Biochemist: The target is an SEC-C motif-containing protein from Actinomycetes: MHRGEETAETAVRLMRSRFSAFAVEDEAYLLATWHPATRPERIGFDDGTRWTRLEVVRTEGGGPEDDRGLVEFRAHYLAGTEPGEMHEVSRFVRHDGRWVYVRGKVS

The starting nanobody, numbered sequentially along its chain, is: QVQLQESGGGLVQPGGSLRLSCAASGFTVRPYLMRWYRQAPGEEREFVAFIQPNSDTTNYADSVKGRFTISRDNGKNTLYLQMNSLKPEDTAVYFCVAKYGMIILSWGQGTQVTVSS

Folding the sequences together gives this model.
Amino acid sequence: MHRGEETAETAVRLMRSRFSAFAVEDEAYLLATWHPATRPERIGFDDGTRWTRLEVVRTEGGGPEDDRGLVEFRAHYLAGTEPGEMHEVSRFVRHDGRWVYVRGKVS
Amino acid sequence: QVQLQESGGGLVQPGGSLRLSCAASGFTVRPYLMRWYRQAPGEEREFVAFIQPNSDTTNYADSVKGRFTISRDNGKNTLYLQMNSLKPEDTAVYFCVAKYGMIILSWGQGTQVTVSS
């Protein structure tokens, strides 16, 4: 789902919306919510993965009055019929008044 | 720079074997999900196999289970795909990919595998 005119109030909310966008391969939304300095020219969607659930593990900052935030999460998926998960700490900042994704550290 | 180079493709007869290699530079393969895809002419890319970061857990498409084995050699920073009992249906360009987080970080150029009956 993409509202176009509304922006996420928190980094966690942005992360959840971006997870949904990955699940439906909504490239325009993902690029629009990516910091310009780190944004790729295009998104390499992984056709071998079906994203099923986002588990937020913790956050640091990222609230309505913050300008920086971290979101640690596990993203659950199916590869064919086999379940899997990946773990990442994503960094978000305000850029021109909007929360945007900067980069993540996968572990 | 993150770069991947495939090798080991070629022409084989049905029932034959090939071992594909994917050499990585600019990163170490261990912390990344490494995956093989293939694409036949006029078809969409098809998942073949992946090896998970950290746990070395492997997964395969049903069409290749029992015939293909994915592995990696961290000392040589190289991903492998051992392909046995090859069939004409396995004819395709094979790509290795490195995935970081939810996106593909890098694609190789591909190596052609042709299984001629």
């Amino acid at each position: 789902m993409h509202r176009g005119e509304e922006t996420a109030e928190t980094a966690v909310r942005l992360m959840r919306s971006r997870f949904s966008a990955f699940a439906v391969e909504d490239e325009a939304y993902l690029l629009a919510t990516w910091h310009p300095a780190t944004r790729p020219e295009r998104i390499g969607f992984d056709d071998g993965t079906r994203w099923t659930r986002l588990e937020v593990v913790r956050t640091e900052g990222g609230g309505p009055e913050d300008d920086r935030g971290l979101v640690e999460f596990r993203a659950h998926y199916l590869a064919g019929t086999e379940p899997g998960e990946m773990h990442e700490v994503s960094r978000f900042v305000r850029h021109d008044g909007r929360w945007v994704y900067v980069r993540g550290k996968v572990s | 720079q993150v770069q991947l180079q495939e090798s080991g493709g070629g022409l084989v007869q049905p029932g034959g074997s090939l071992r594909l290699s994917c050499a990585a530079s600019g990163f170490t393969v261990r912390p990344y999900l490494m995956r093989w895809y293939r694409q036949a002419p006029g078809e969409e890319r098809e998942f073949v196999a992946f090896i998970q970061p950290n746990s070395d857990t492997t997964n395969y498409a049903d069409s290749v289970k029992g015939r293909f084995t994915i592995s990696r050699d961290n000392g040589k920073n190289t991903l492998y795909l051992q392909m046995n009992s090859l069939k004409p249906e396995d004819t395709a360009v094979y790509f290795c990919v490195a995935k970081y987080g939810m996106i593909i970080l890098s694609w190789g150029q591909g190596t052609q595998v042709t299984v001629s009956s």

Structural biologist: Every structure and every verdict on binding here is computed, not measured.

Biochemist: What does Y100->G do in the binder's CDR3?

Structural biologist: Expected binding is about the same. The tyrosine lies against target K105 and V106 and hydrogen-bonds to the V106 backbone, while glycine holds nothing steadily. Those contacts seem dispensable here. The starting sequence remains the working design.

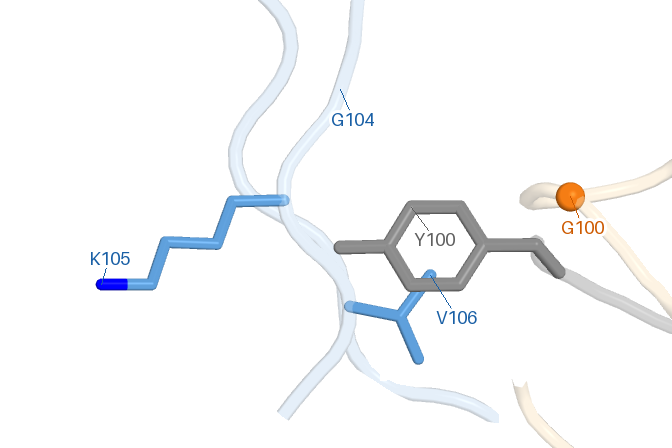
Y100->G near target G104, K105 and V106, with the old side chain gray, the new orange and the target blue. In every panel, a dashed line is a polar contact in that particular model; the text goes by what most predictions agree on, which may be fewer bonds.

Biochemist: And next door, K99->G?

Structural biologist: That mutant is expected to be a weaker binder. Lysine rests on target D46, forms a salt bridge with it and hydrogen-bonds to T49. With glycine no reliable pose emerges, suggesting that a side chain is needed here.

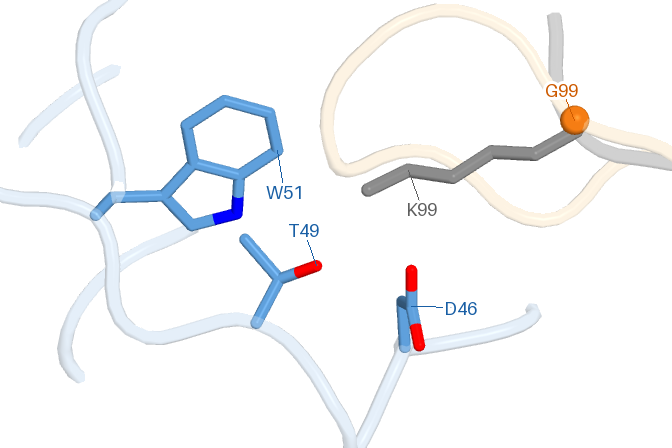
K99->G overlaid on the earlier pose, with target D46, T49 and W51.

Biochemist: How does Y100->H compare?

Structural biologist: It is predicted to bind about as well, and isn't kept. Histidine trades the tyrosine's contacts for a hydrogen bond to the target's G104 backbone. A few contacts elsewhere lapse, apparently at little cost.

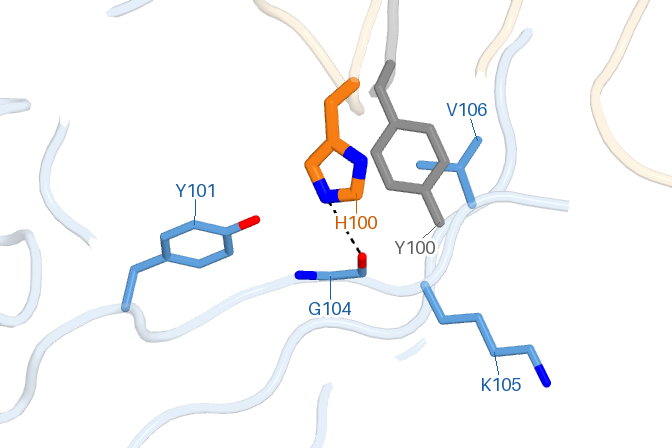
Y100->H beside target Y101, G104, K105 and V106.

Biochemist: What about a larger ring, Y100->W?

Structural biologist: We expect a weaker binder, and there is no trustworthy pose. Tryptophan may be too bulky for the spot tyrosine occupies beside target K105 and V106.

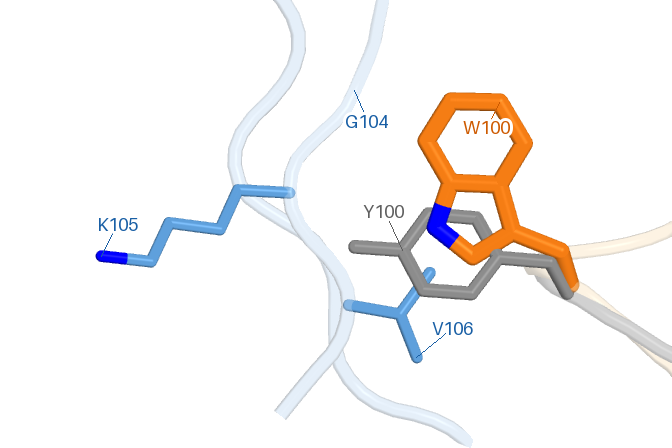
Y100->W with target G104, K105 and V106.

Biochemist: What happens with K99->I?

Structural biologist: This one is expected to be a stronger binder and becomes the working design. Isoleucine gives up the salt bridge and hydrogen bond but still leans on target D46, and binder M102 now reaches target M86. Filling this space well seems to matter more than charge.

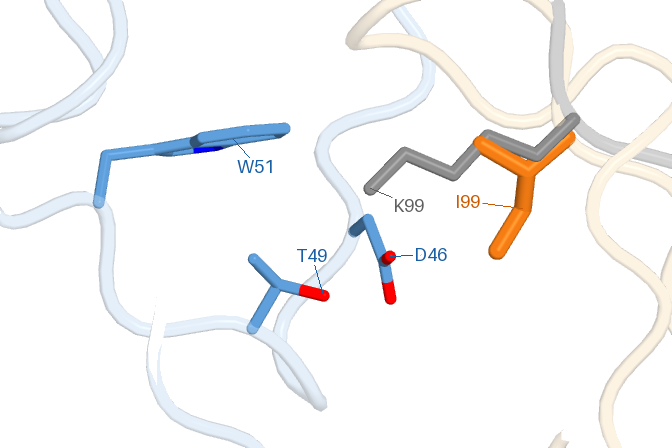
K99->I near target D46, T49 and W51.

Biochemist: In CDR1, what comes of R35->Y?

Structural biologist: A much weaker binder is expected, with no dependable pose. Arginine pairs with the negative charge of target D46 and hydrogen-bonds to T49. Neutral tyrosine cannot make that salt bridge, which probably anchors the interface.

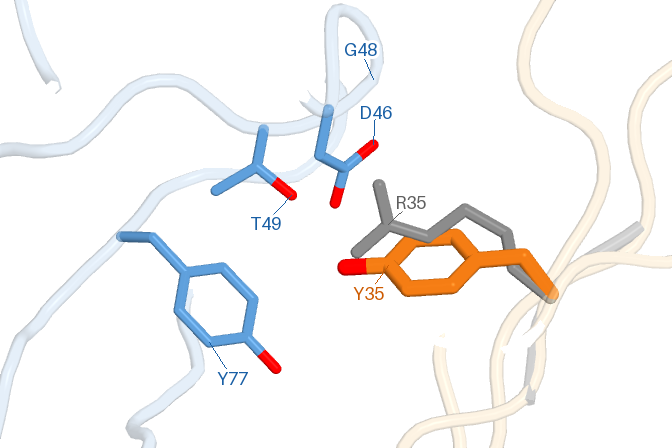
R35->Y placed on the earlier pose, with target D46, G48, T49 and Y77.

Biochemist: And M102->A, in CDR3?

Structural biologist: The prediction is weaker binding. Methionine nestles among target F19, F22, W51 and M86. Alanine instead makes a backbone hydrogen bond with target D46 as the binder shifts. It is presumably too short to fill that hydrophobic pocket.

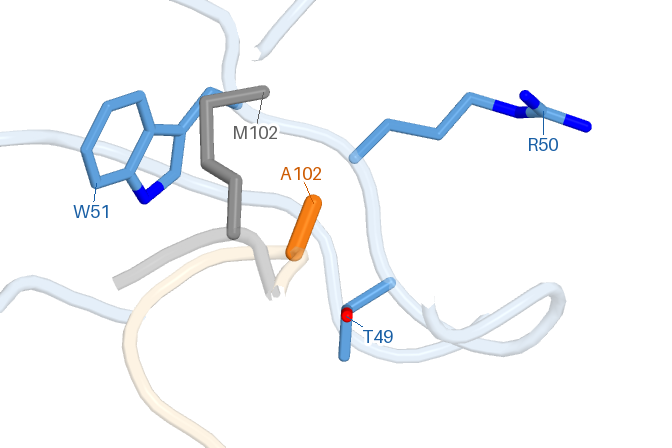
M102->A near target T49, R50 and W51, with the old binder overlaid on the new pose.

Biochemist: How does Y100->V fare?

Structural biologist: It is expected to bind more weakly than the working design. Tyrosine's packing and hydrogen bond with target V106 go, and binder M102 loses target M86. Since glycine is tolerated in the starting design, valine's branched shape or the new neighbor at 99 may be responsible.

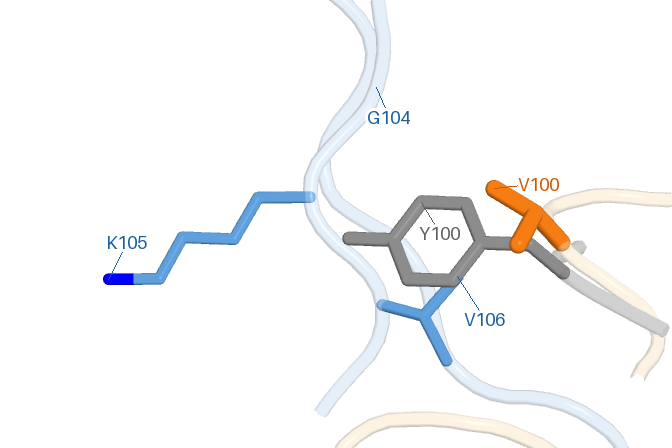
Y100->V beside target G104, K105 and V106.

Biochemist: What about trimming CDR3 with I104->V?

Structural biologist: That gives what is expected to be a much stronger binder, our new working design. Both residues make a backbone hydrogen bond with target G44 and sit against G44 and D46. Elsewhere, binder Y37 gains packing on target D46, binder F47 meets target E82, and binder Q52 hydrogen-bonds to the target's E85 backbone. The smaller side chain may let the whole face settle, though local contacts don't explain the size of the gain.

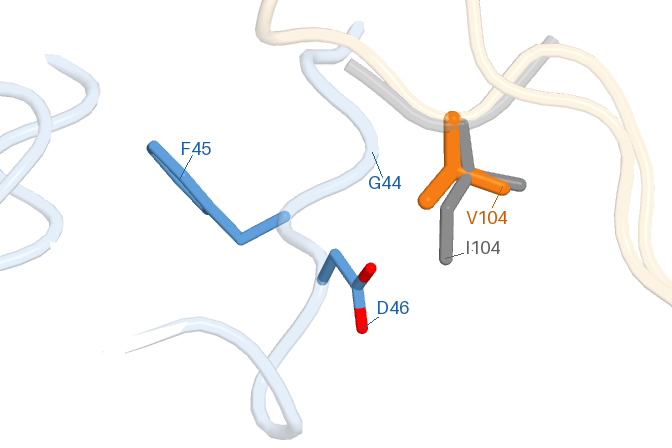
I104->V against target G44, F45 and D46.

Biochemist: What does G101->F do in the same loop?

Structural biologist: Predicted binding becomes much weaker. Glycine only grazes the target, whereas phenylalanine presses into its F19, F22, W51, A75 and M86. But the binder moves, R35 loses its hydrogen bond to target T49, and Y37 comes off target D46 and G48. The ring probably competes for the pocket binder M102 uses.

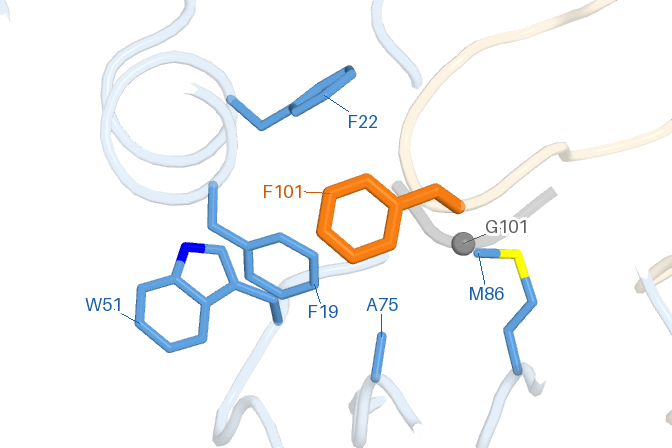
G101->F among target F19, F22, W51, A75 and M86, with the old binder overlaid on the new pose.

Biochemist: And F50->W in CDR2?

Structural biologist: We expect a weaker binder. Either ring only brushes target Y77, but binder Q52 loses its bond to the target's E85 backbone, and binder K65 its salt bridge with target E82. The extra bulk may nudge that edge away.

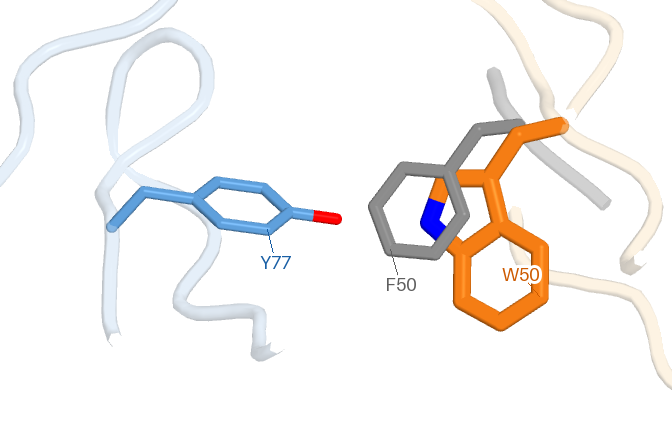
F50->W near target Y77.

Biochemist: How about R35->F?

Structural biologist: The mutant is expected to be a much weaker binder. Phenylalanine touches target A79 but gives up the D46 salt bridge and T49 hydrogen bond. Nonpolar contact seems a poor substitute for them.

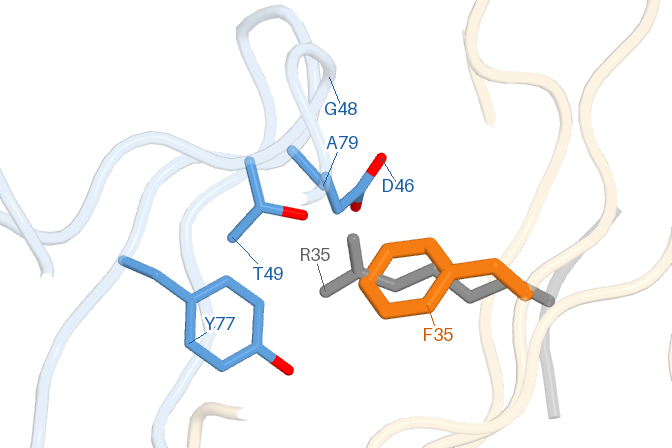
R35->F with target D46, G48, T49, Y77 and A79.

Biochemist: What if position 99 turns small and polar, I99->S?

Structural biologist: Much weaker binding is predicted. Serine has no lasting contact where isoleucine covers target D46, and binder M102 slips off target M86. Like glycine, it probably leaves a gap.

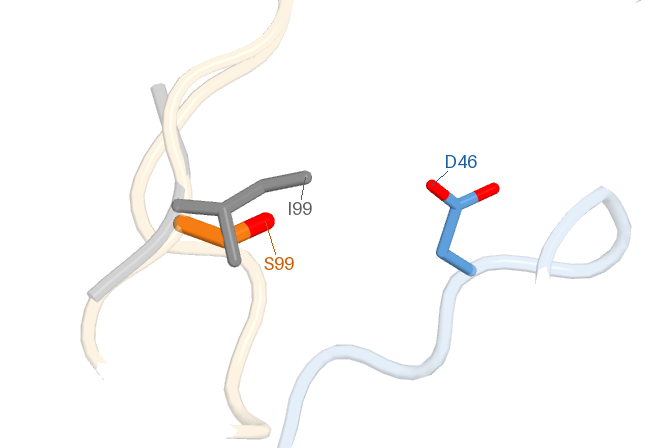
I99->S beside target D46.

Biochemist: And G101->L?

Structural biologist: A far weaker binder is expected. Leucine reaches target F22, W51 and F73, which glycine doesn't pack against, but the binder is displaced and its Y37 leaves target D46 and G48. As with phenylalanine, the original arrangement seems to have no room for a large side chain.

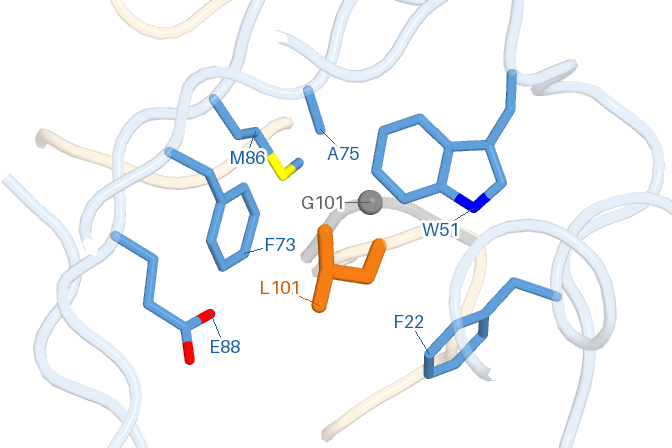
G101->L among target F22, W51, F73, A75, M86 and E88, with the old binder overlaid on the new pose.

Biochemist: What about the isomer, I99->L?

Structural biologist: It is expected to bind more weakly. Leucine also rests on target D46, and while binder F47 loses target E82, other contacts appear. The contacts don't explain the drop; isoleucine's branching may simply fit better.

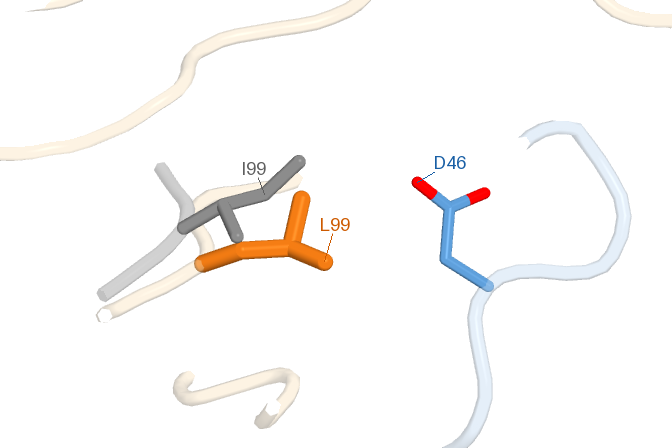
I99->L against target D46.

Biochemist: What follows from R35->G?

Structural biologist: The expectation is a much weaker binder, without a credible pose. Glycine offers target D46 and T49 no side chain. With both aromatics also faring badly, the likely common cause is losing arginine's charge and hydrogen bonding.

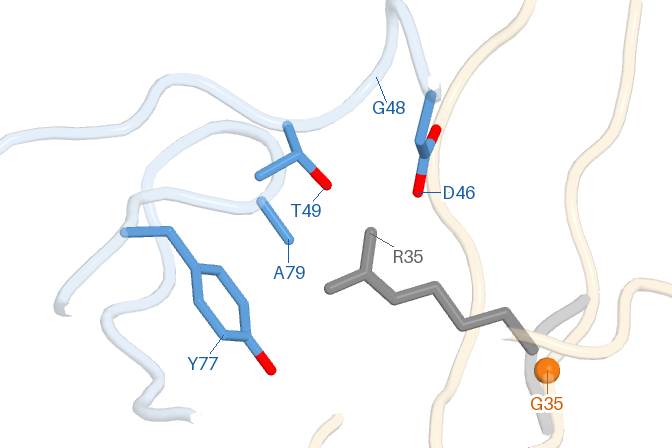
R35->G superimposed on the earlier pose, with target D46, G48, T49, Y77 and A79.

Biochemist: And L33->E in CDR1?

Structural biologist: This mutant is expected to be a stronger binder and becomes the working design. Leucine merely skims target Y77, while glutamate hydrogen-bonds to it, a natural pairing for a tyrosine hydroxyl. Binder Q52 also bonds to Y77, binder F50 gains target G84, and binder I103 gains target I43. A polar partner seems to suit this spot.

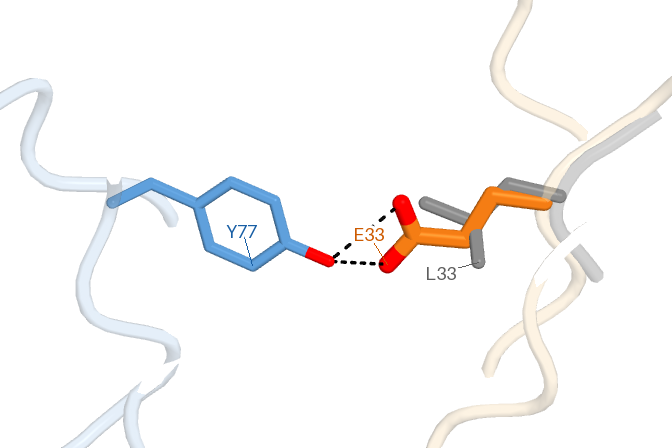
L33->E beside target Y77.

Biochemist: What does N54->S do in CDR2?

Structural biologist: Expected binding is essentially unchanged, so the swap isn't kept. Asparagine hardly meets target V106 and S107, and serine just grazes S107, so there is probably little at stake.

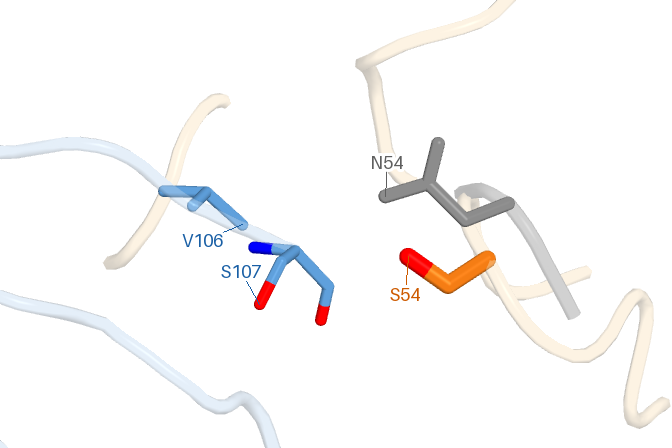
N54->S near target V106 and S107.

Biochemist: Which design comes out best overall?

Structural biologist: The one carrying K99->I, I104->V and L33->E. It has a confidently predicted interface and is expected to be a much stronger binder than the start.

Its sequence is: QVQLQESGGGLVQPGGSLRLSCAASGFTVRPYEMRWYRQAPGEEREFVAFIQPNSDTTNYADSVKGRFTISRDNGKNTLYLQMNSLKPEDTAVYFCVAIYGMIVLSWGQGTQVTVSS

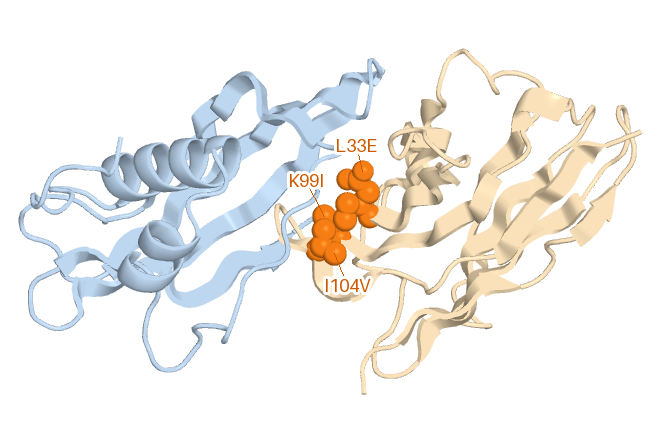
The final complex, with the target pale blue, the binder pale orange and the changed side chains as orange spheres.

Biochemist: So what does this target want from a binder?

Structural biologist: The predictions favor surrounding target D46: arginine at binder 35 for the salt bridge and a hydrogen bond to target T49, with binder Y37, isoleucine at 99 and a compact valine at 104 packed against it. They favor a long hydrophobic side chain like methionine at binder 102 for the target's F19, F22 and W51 pocket, with binder I103 alongside. Target Y77 suits a hydrogen-bond partner such as glutamate at binder 33, while binder F47 and F50 lie against the target's A79 to G84 stretch.

They disfavor replacing binder R35, putting bulk at 101, shrinking 99 or 102, using leucine at 99, and enlarging 50 to tryptophan. Binder 54 tolerates serine, and 100 tolerates glycine or histidine in the starting design, but tryptophan and valine there are predicted to weaken binding. New contacts appear to help only when the existing anchors stay in place.